# Designing an antibody Fv against FliW

The target is the flagellar assembly factor FliW from Candidatus Paracaedibacteraceae. Its site combines largely hydrophobic strands with acidic loops.

Target sequence: MNCETLSIPMTNPHLSERRVIMPQGIIGFGDIQHYTLTPLVLGEGTGLFWELQSVEDMDTSFILMSLPRLKIGETTISDLDFAAAIKHLGINPGDVETYLIISIEMDARGEKTVTANIRAPFVFHSASNRGWQVVLSDPKYPMAQVI

Starting Fv: VH: EVQLQQSGPELVKPGASVKMSCKASGYTFTRNDIHWVKQKPGQGLEWIGYIDPEDGETKYNEKFKGKATLTSDKSSSTAYMELSSLTSEDSAVYYCARGKLFAYWGQGTLVTVSA VL: DIVMTQSPATLSVTPGDRVSLSCRASQSILLNLHWYRQKSHESPRLLIKYVTLLASGIPSRFSGSGSGSDFTLSINSVEPEDVGVYYCQNLINNVATFGSGTKLEIK

The two are predicted to dock like this:
Amino acid sequence: MNCETLSIPMTNPHLSERRVIMPQGIIGFGDIQHYTLTPLVLGEGTGLFWELQSVEDMDTSFILMSLPRLKIGETTISDLDFAAAIKHLGINPGDVETYLIISIEMDARGEKTVTANIRAPFVFHSASNRGWQVVLSDPKYPMAQVI
Amino acid sequence: EVQLQQSGPELVKPGASVKMSCKASGYTFTRNDIHWVKQKPGQGLEWIGYIDPEDGETKYNEKFKGKATLTSDKSSSTAYMELSSLTSEDSAVYYCARGKLFAYWGQGTLVTVSA
Amino acid sequence: DIVMTQSPATLSVTPGDRVSLSCRASQSILLNLHWYRQKSHESPRLLIKYVTLLASGIPSRFSGSGSGSDFTLSINSVEPEDVGVYYCQNLINNVATFGSGTKLEIK
């Protein structure tokens, strides 16, 4: 591969799309277990955003942000204690990718607000193609953190 | 397998009201909002509003407040739209579409307002 | 209120042409931009979601690009079945706003 390559357009989804099996689904969508995880490429380059899209229901889709070490306000992803929450799955916390579900809202003045659900991160174990939405019990973790 | 089946065409007189239906099947009806969209002949798509079938909450495009009333019936998995005080400007095809990403649409209900 | 402006209003092409359809939002909508095609006498069909992602079953000749407030749908080799009206749509806070549409027709 020539190293001056550069960015590759997202017109080839087979190179970037990954299969995800969620045995417990997303909260509110527990009956939907098969997804694809695809990075979103926006104009200035590959982004922080990903799509988790149901294979079973075209309308069920979640936008995620990959933030394993980023501070969000005063909270960092490394401060999330999800290790206890996934211990029963036999998966090492160091072996997962961590994502936050993102919502984009507009106020009455047209100001855009992006929020992240820190209370219930999505963890993906790429070696098994399995993912879980993990609910953190500490009330300091909000469901709608402005970022 | 997700389907939205709309009621048939309506020919109505000015000043009257009409109520049309959108019957959902192939999924849990209360999981998704139902949106309504207007399209006048030869023109574009105009969003009317949505209803949340779980709790009956609605939101309307300001243009359609007082014109459209959205309701739903959980037991029949059906959303409804009523248009009141009809004028010729209300002659259009009306679609229902399922929320989050309008990936599933009904076939449309043609309303013709004719003197 | 967000206004979605599409250009051109009509685009007449020959099969095999590469075409680009423009959509501009009156303010930044980030990645909440979706594209639909409506063929004559049919309901709209979702083509592209979140700016760049093809919906299920949509051919790879379609692609989307852009960010913020300026977006493009491209068809790299138009086929006769691509005739129709293309709408961009913003969907934020469960409120939808459609663009005015671009009619694609074959010469």

HC and LC mark the binder's heavy and light chains, each numbered sequentially. All structures and binding effects here are computed, not measured. Each mutant is built on and compared with the incumbent, the best design so far.

## LC L to T at position 53

Problem: What does a smaller, polar residue do in CDR-L2?

Solution: The mutant is expected to be a far weaker binder. Leucine rests against target L40 and E51, and threonine may be too short to replace it. No reliable pose emerges to check this.

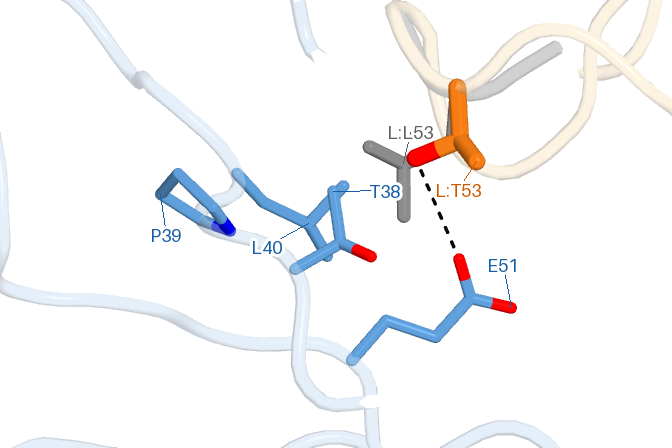
LC L to T at position 53, old side chain gray and new orange, with target L40 and E51 in blue. These views use one predicted model apiece and draw its polar contacts as dashes; a bond that most other predictions lack is treated as absent in the text.

## HC G to P at position 99, K to G at 100; LC Y to V at 50

Problem: How do these CDR-H3 and CDR-L2 changes fare?

Solution: A much weaker binder is expected, with no dependable pose. In the incumbent, HC G99 grazes target D59, HC K100 hydrogen-bonds to the target S61 backbone, and LC Y50 meets target E51 and I63. Any of the changes could be responsible.

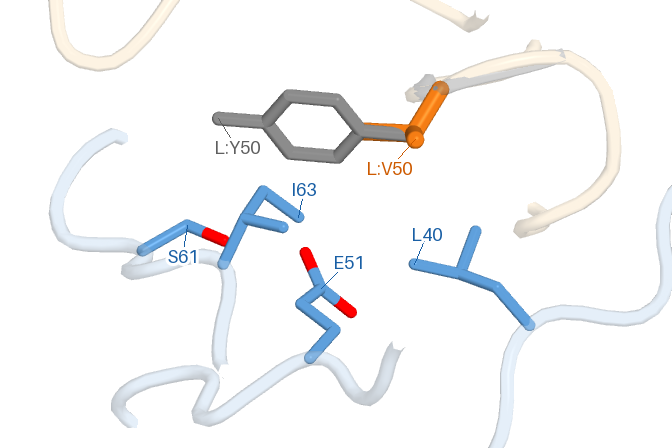
LC Y to V at position 50, near target E51 and I63.

## LC S to D at position 28, L to E at 53, N to Y at 93

Problem: What follows from adding acids and a ring to the LC loops?

Solution: Predicted binding is far weaker, and the pose is uncertain. In the incumbent, LC S28 has only marginal contacts, but LC N93 hydrogen-bonds to the target M106 backbone. LC E53 gives up leucine's hydrophobic surface and might also repel target E51.

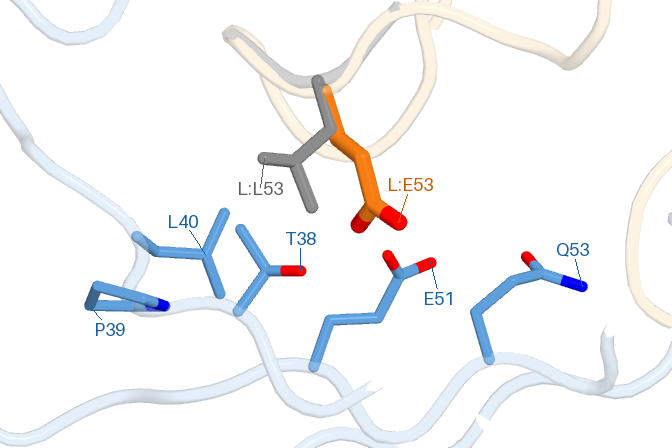
LC L to E at position 53, near target L40 and E51.

## HC K to R at position 100; LC L to A at 30, N to A at 93

Problem: How does a conservative swap combine with two truncations?

Solution: This mutant is expected to bind much more weakly. The alanines remove side chains lying against target I104 and K112 (LC L30) and target E105 (LC N93). Their effect cannot be separated from arginine's, and there is no trustworthy pose to consult.

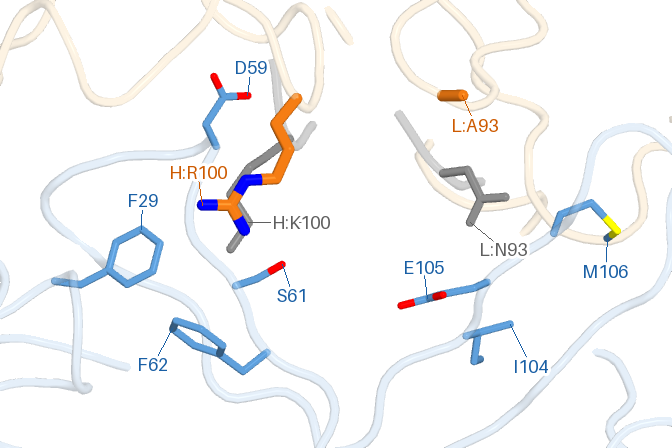
HC K to R at position 100 and LC N to A at 93, with target S61, E105 and M106.

## HC R to H at position 31, K to R at 100; LC Y to M at 50

Problem: What happens when CDR-H1, CDR-H3 and CDR-L2 change together?

Solution: The expectation is a far weaker binder, which cannot be placed reliably. HC R31 forms a salt bridge with target D31 that mostly neutral histidine would probably lose, though the other changes may also contribute.

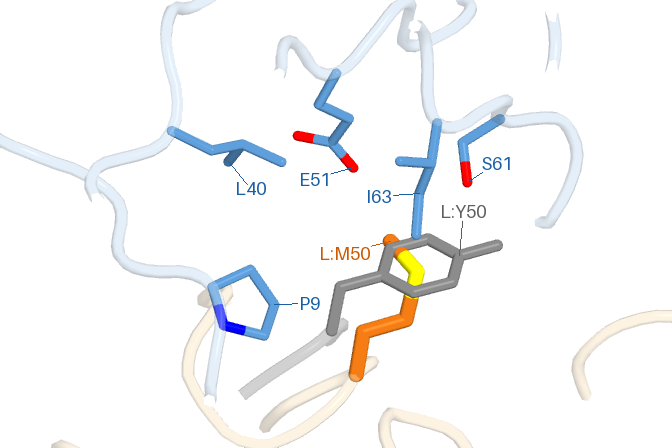
LC Y to M at position 50, near target L40, E51 and I63.

## HC R to T at position 31, G to W at 99; LC N to K at 93

Problem: What comes of relocating a positive charge and enlarging CDR-H3?

Solution: Much weaker binding is predicted. Threonine cannot form the salt bridge to target D31, and tryptophan may crowd the loop, but no convincing pose confirms either idea.

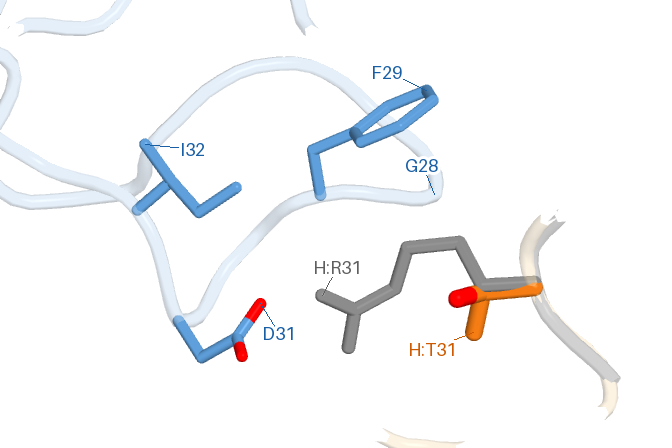
HC R to T at position 31, near target F29 and D31.

## HC F to A at position 102

Problem: What does removing this CDR-H3 ring do?

Solution: The mutant is expected to be a weaker binder. Both residues merely brush target D59, yet neighbouring HC L101 loses its packing there. The ring may support the loop's shape.

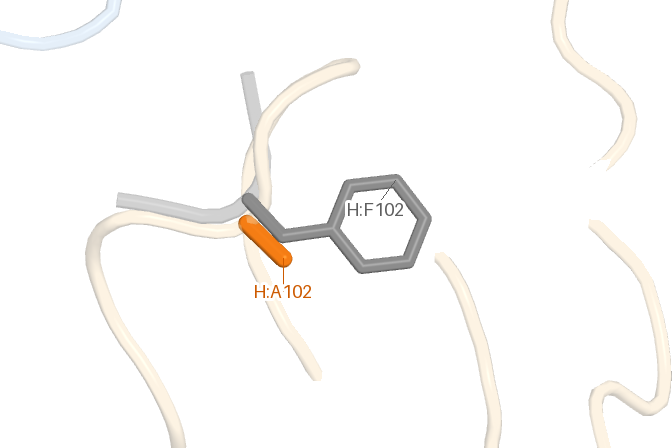
HC F to A at position 102, with no target residue close enough to draw.

## HC L to V at position 101; LC L to Y at 30, I to S at 92

Problem: What happens when aliphatic residues in CDR-H3, CDR-L1 and CDR-L3 are replaced together?

Solution: This combination is expected to be a far weaker binder, and its pose is unresolved. In the incumbent, HC L101 lies against target D59 and hydrogen-bonds to it through its own backbone, LC L30 covers target I104 and K112, and LC I92 meets target E105 and M106. Small, polar serine may give up that last contact, and tyrosine may be too bulky, but none of these changes is tested alone.

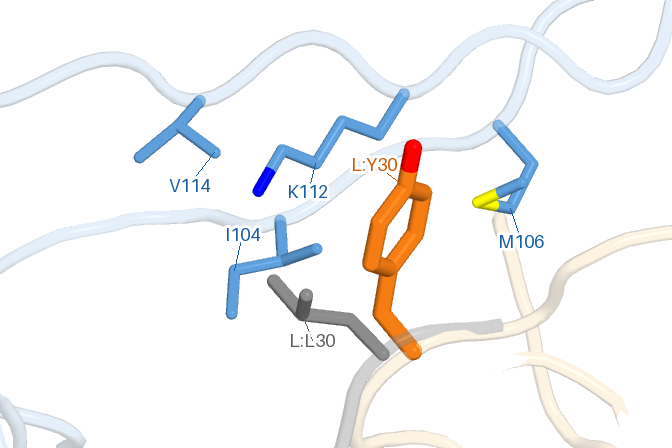
LC L to Y at position 30, near target I104, M106, K112 and V114.

## HC F to W at position 102; LC L to F at 31, N to D at 93

Problem: How do larger aromatics and a CDR-L3 acid fare?

Solution: A stronger binder is expected, and it becomes the incumbent. In CDR-L1, LC F31 keeps leucine's contacts with target L42, F49 and I104 and adds L40, I63 and I102, apparently filling the hydrophobic patch better. LC Y50 also reaches target L40.

The backbone of HC W102 hydrogen-bonds to target D59, while HC L101 loses that bond. LC D93 retains the bond to target M106 but stops packing against E105. No single change can take the credit.

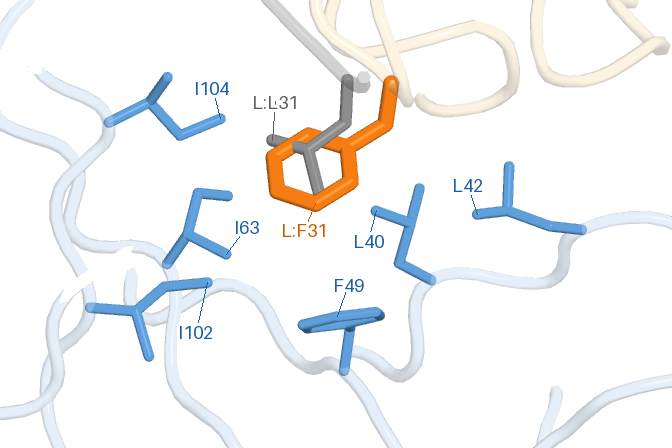
LC L to F at position 31, among target L40, L42, F49, I63, I102 and I104.

## HC R to G at position 98; LC K to L at 49, Y to V at 50

Problem: What follows from removing two positive charges and a ring?

Solution: The result is expected to be a far weaker binder, with no settled pose. HC R98 in CDR-H3 pairs with target D57 and D59, and framework residue LC K49 with target E51. Neutral replacements cannot keep those salt bridges, and valine may lack LC Y50's reach to target L40 and I63.

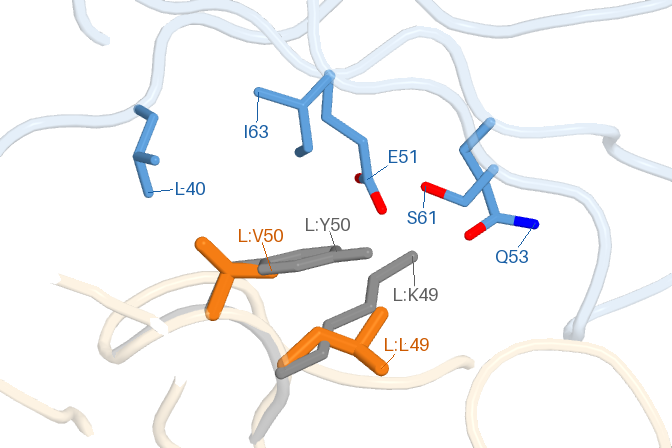
LC Y to V at position 50 and K to L at 49, near target E51, Q53 and I63.

## HC N to F at position 32

Problem: What does an aromatic side chain do here in CDR-H1?

Solution: This mutant is expected to bind more strongly and is carried forward. Asparagine scarcely reaches target D59, whereas phenylalanine lies against it, plausibly improving the fit. HC L101 trades packing against target D59 for its earlier backbone bond. LC F31 loses contact with target I102, and LC Y50 with target L40.

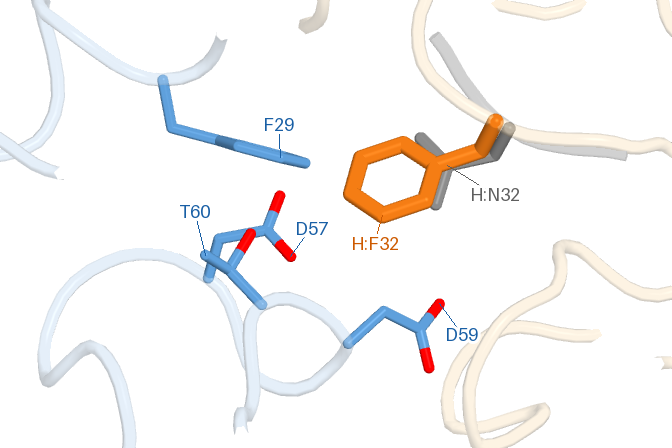
HC N to F at position 32, near target F29 and D59.

## HC D to P at position 33, D to N at 55

Problem: What happens when CDR-H1 and CDR-H2 each lose an acid?

Solution: Predicted binding is stronger, so both changes join the incumbent. Neither position steadily touches the target before or after, and although LC Y50 regains target L40, direct contacts do not explain the gain. Less negative charge facing an acidic site might help.

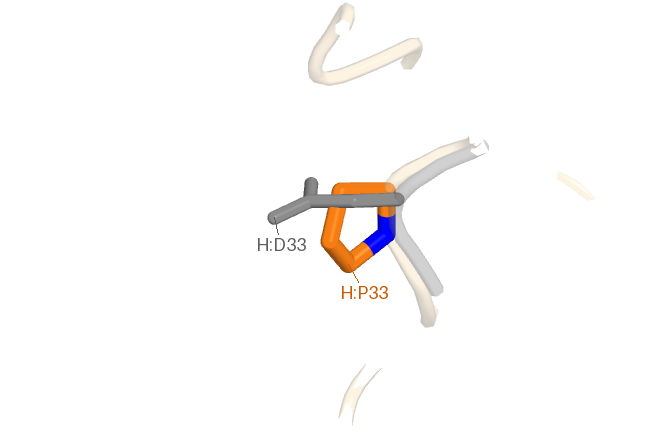
HC D to P at position 33, with no target residue close enough to draw.

## HC R to Y at position 31; LC Q to E at 27, D to H at 93

Problem: How does this redistribution of charge fare?

Solution: A much weaker binder is expected. HC Y31 only skims the target, losing arginine's salt bridge to target D31, hydrogen bond to G28 and packing against F29. LC H93 loses the bond to target M106. LC E27 turns a hydrogen bond with target K112 into a salt bridge, but LC S28 loses its bond there. The new bridge seemingly cannot offset these losses.

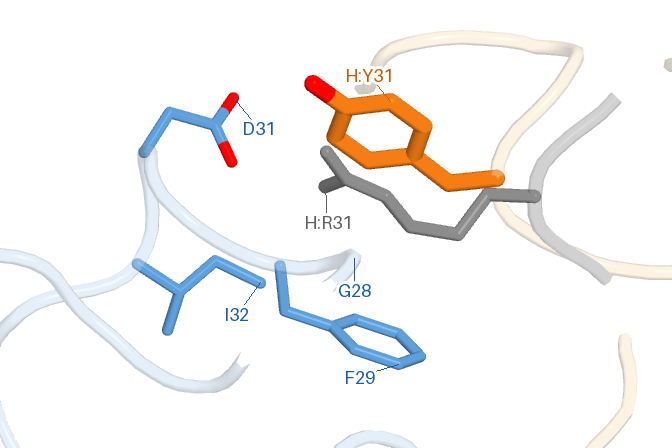
HC R to Y at position 31, near target G28, F29 and D31.

## HC R to G at position 31, G to Q at 99; LC L to F at 53

Problem: What comes of removing one side chain and adding bulk elsewhere?

Solution: The mutant is expected to be a far weaker binder, and its placement is uncertain. Glycine forfeits the salt bridge to target D31, while the larger residues may crowd target D59 and L40.

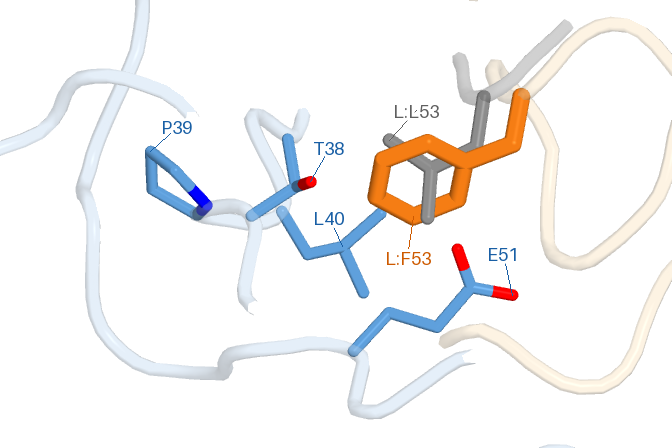
LC L to F at position 53, near target L40 and E51.

## The resulting design

The best design carries HC N to F at position 32, D to P at 33, D to N at 55 and F to W at 102, plus LC L to F at 31 and N to D at 93. It is expected to be a far stronger binder than the start, with a confidently modelled interface.

Final Fv: VH: EVQLQQSGPELVKPGASVKMSCKASGYTFTRFPIHWVKQKPGQGLEWIGYIDPENGETKYNEKFKGKATLTSDKSSSTAYMELSSLTSEDSAVYYCARGKLWAYWGQGTLVTVSA VL: DIVMTQSPATLSVTPGDRVSLSCRASQSILFNLHWYRQKSHESPRLLIKYVTLLASGIPSRFSGSGSGSDFTLSINSVEPEDVGVYYCQNLIDNVATFGSGTKLEIK

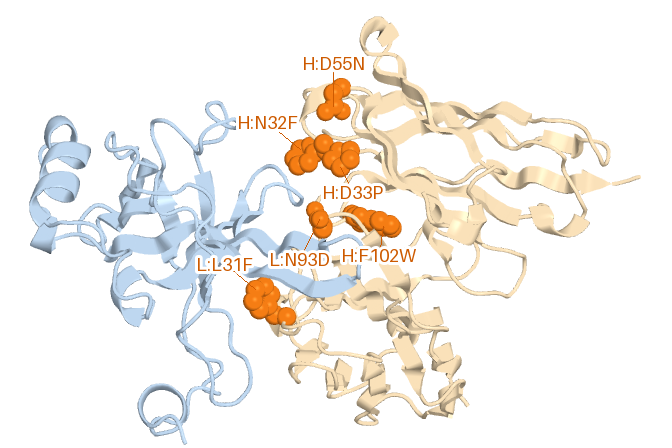
The final complex, target pale blue and binder pale orange, with changed side chains as orange spheres.

## What FliW wants from a binder

The predictions favor positive side chains opposite the target's acids: HC R31 at target D31, HC R98 at target D57 and D59, and LC K49 at target E51. They favor aromatic or hydrophobic residues over the strands, notably LC F31, Y50, L53 and I92. Around target M58 and D59, they favor the aromatics HC F32, W102 and Y104 alongside CDR-H3 backbone hydrogen bonds. At LC position 93, a short polar side chain keeps the bond to target M106.

The predictions argue against neutralizing the salt bridges, placing threonine at LC position 53 or stripping the ring from HC position 102. Only the latter two are tested alone, so the advice on charge is less certain.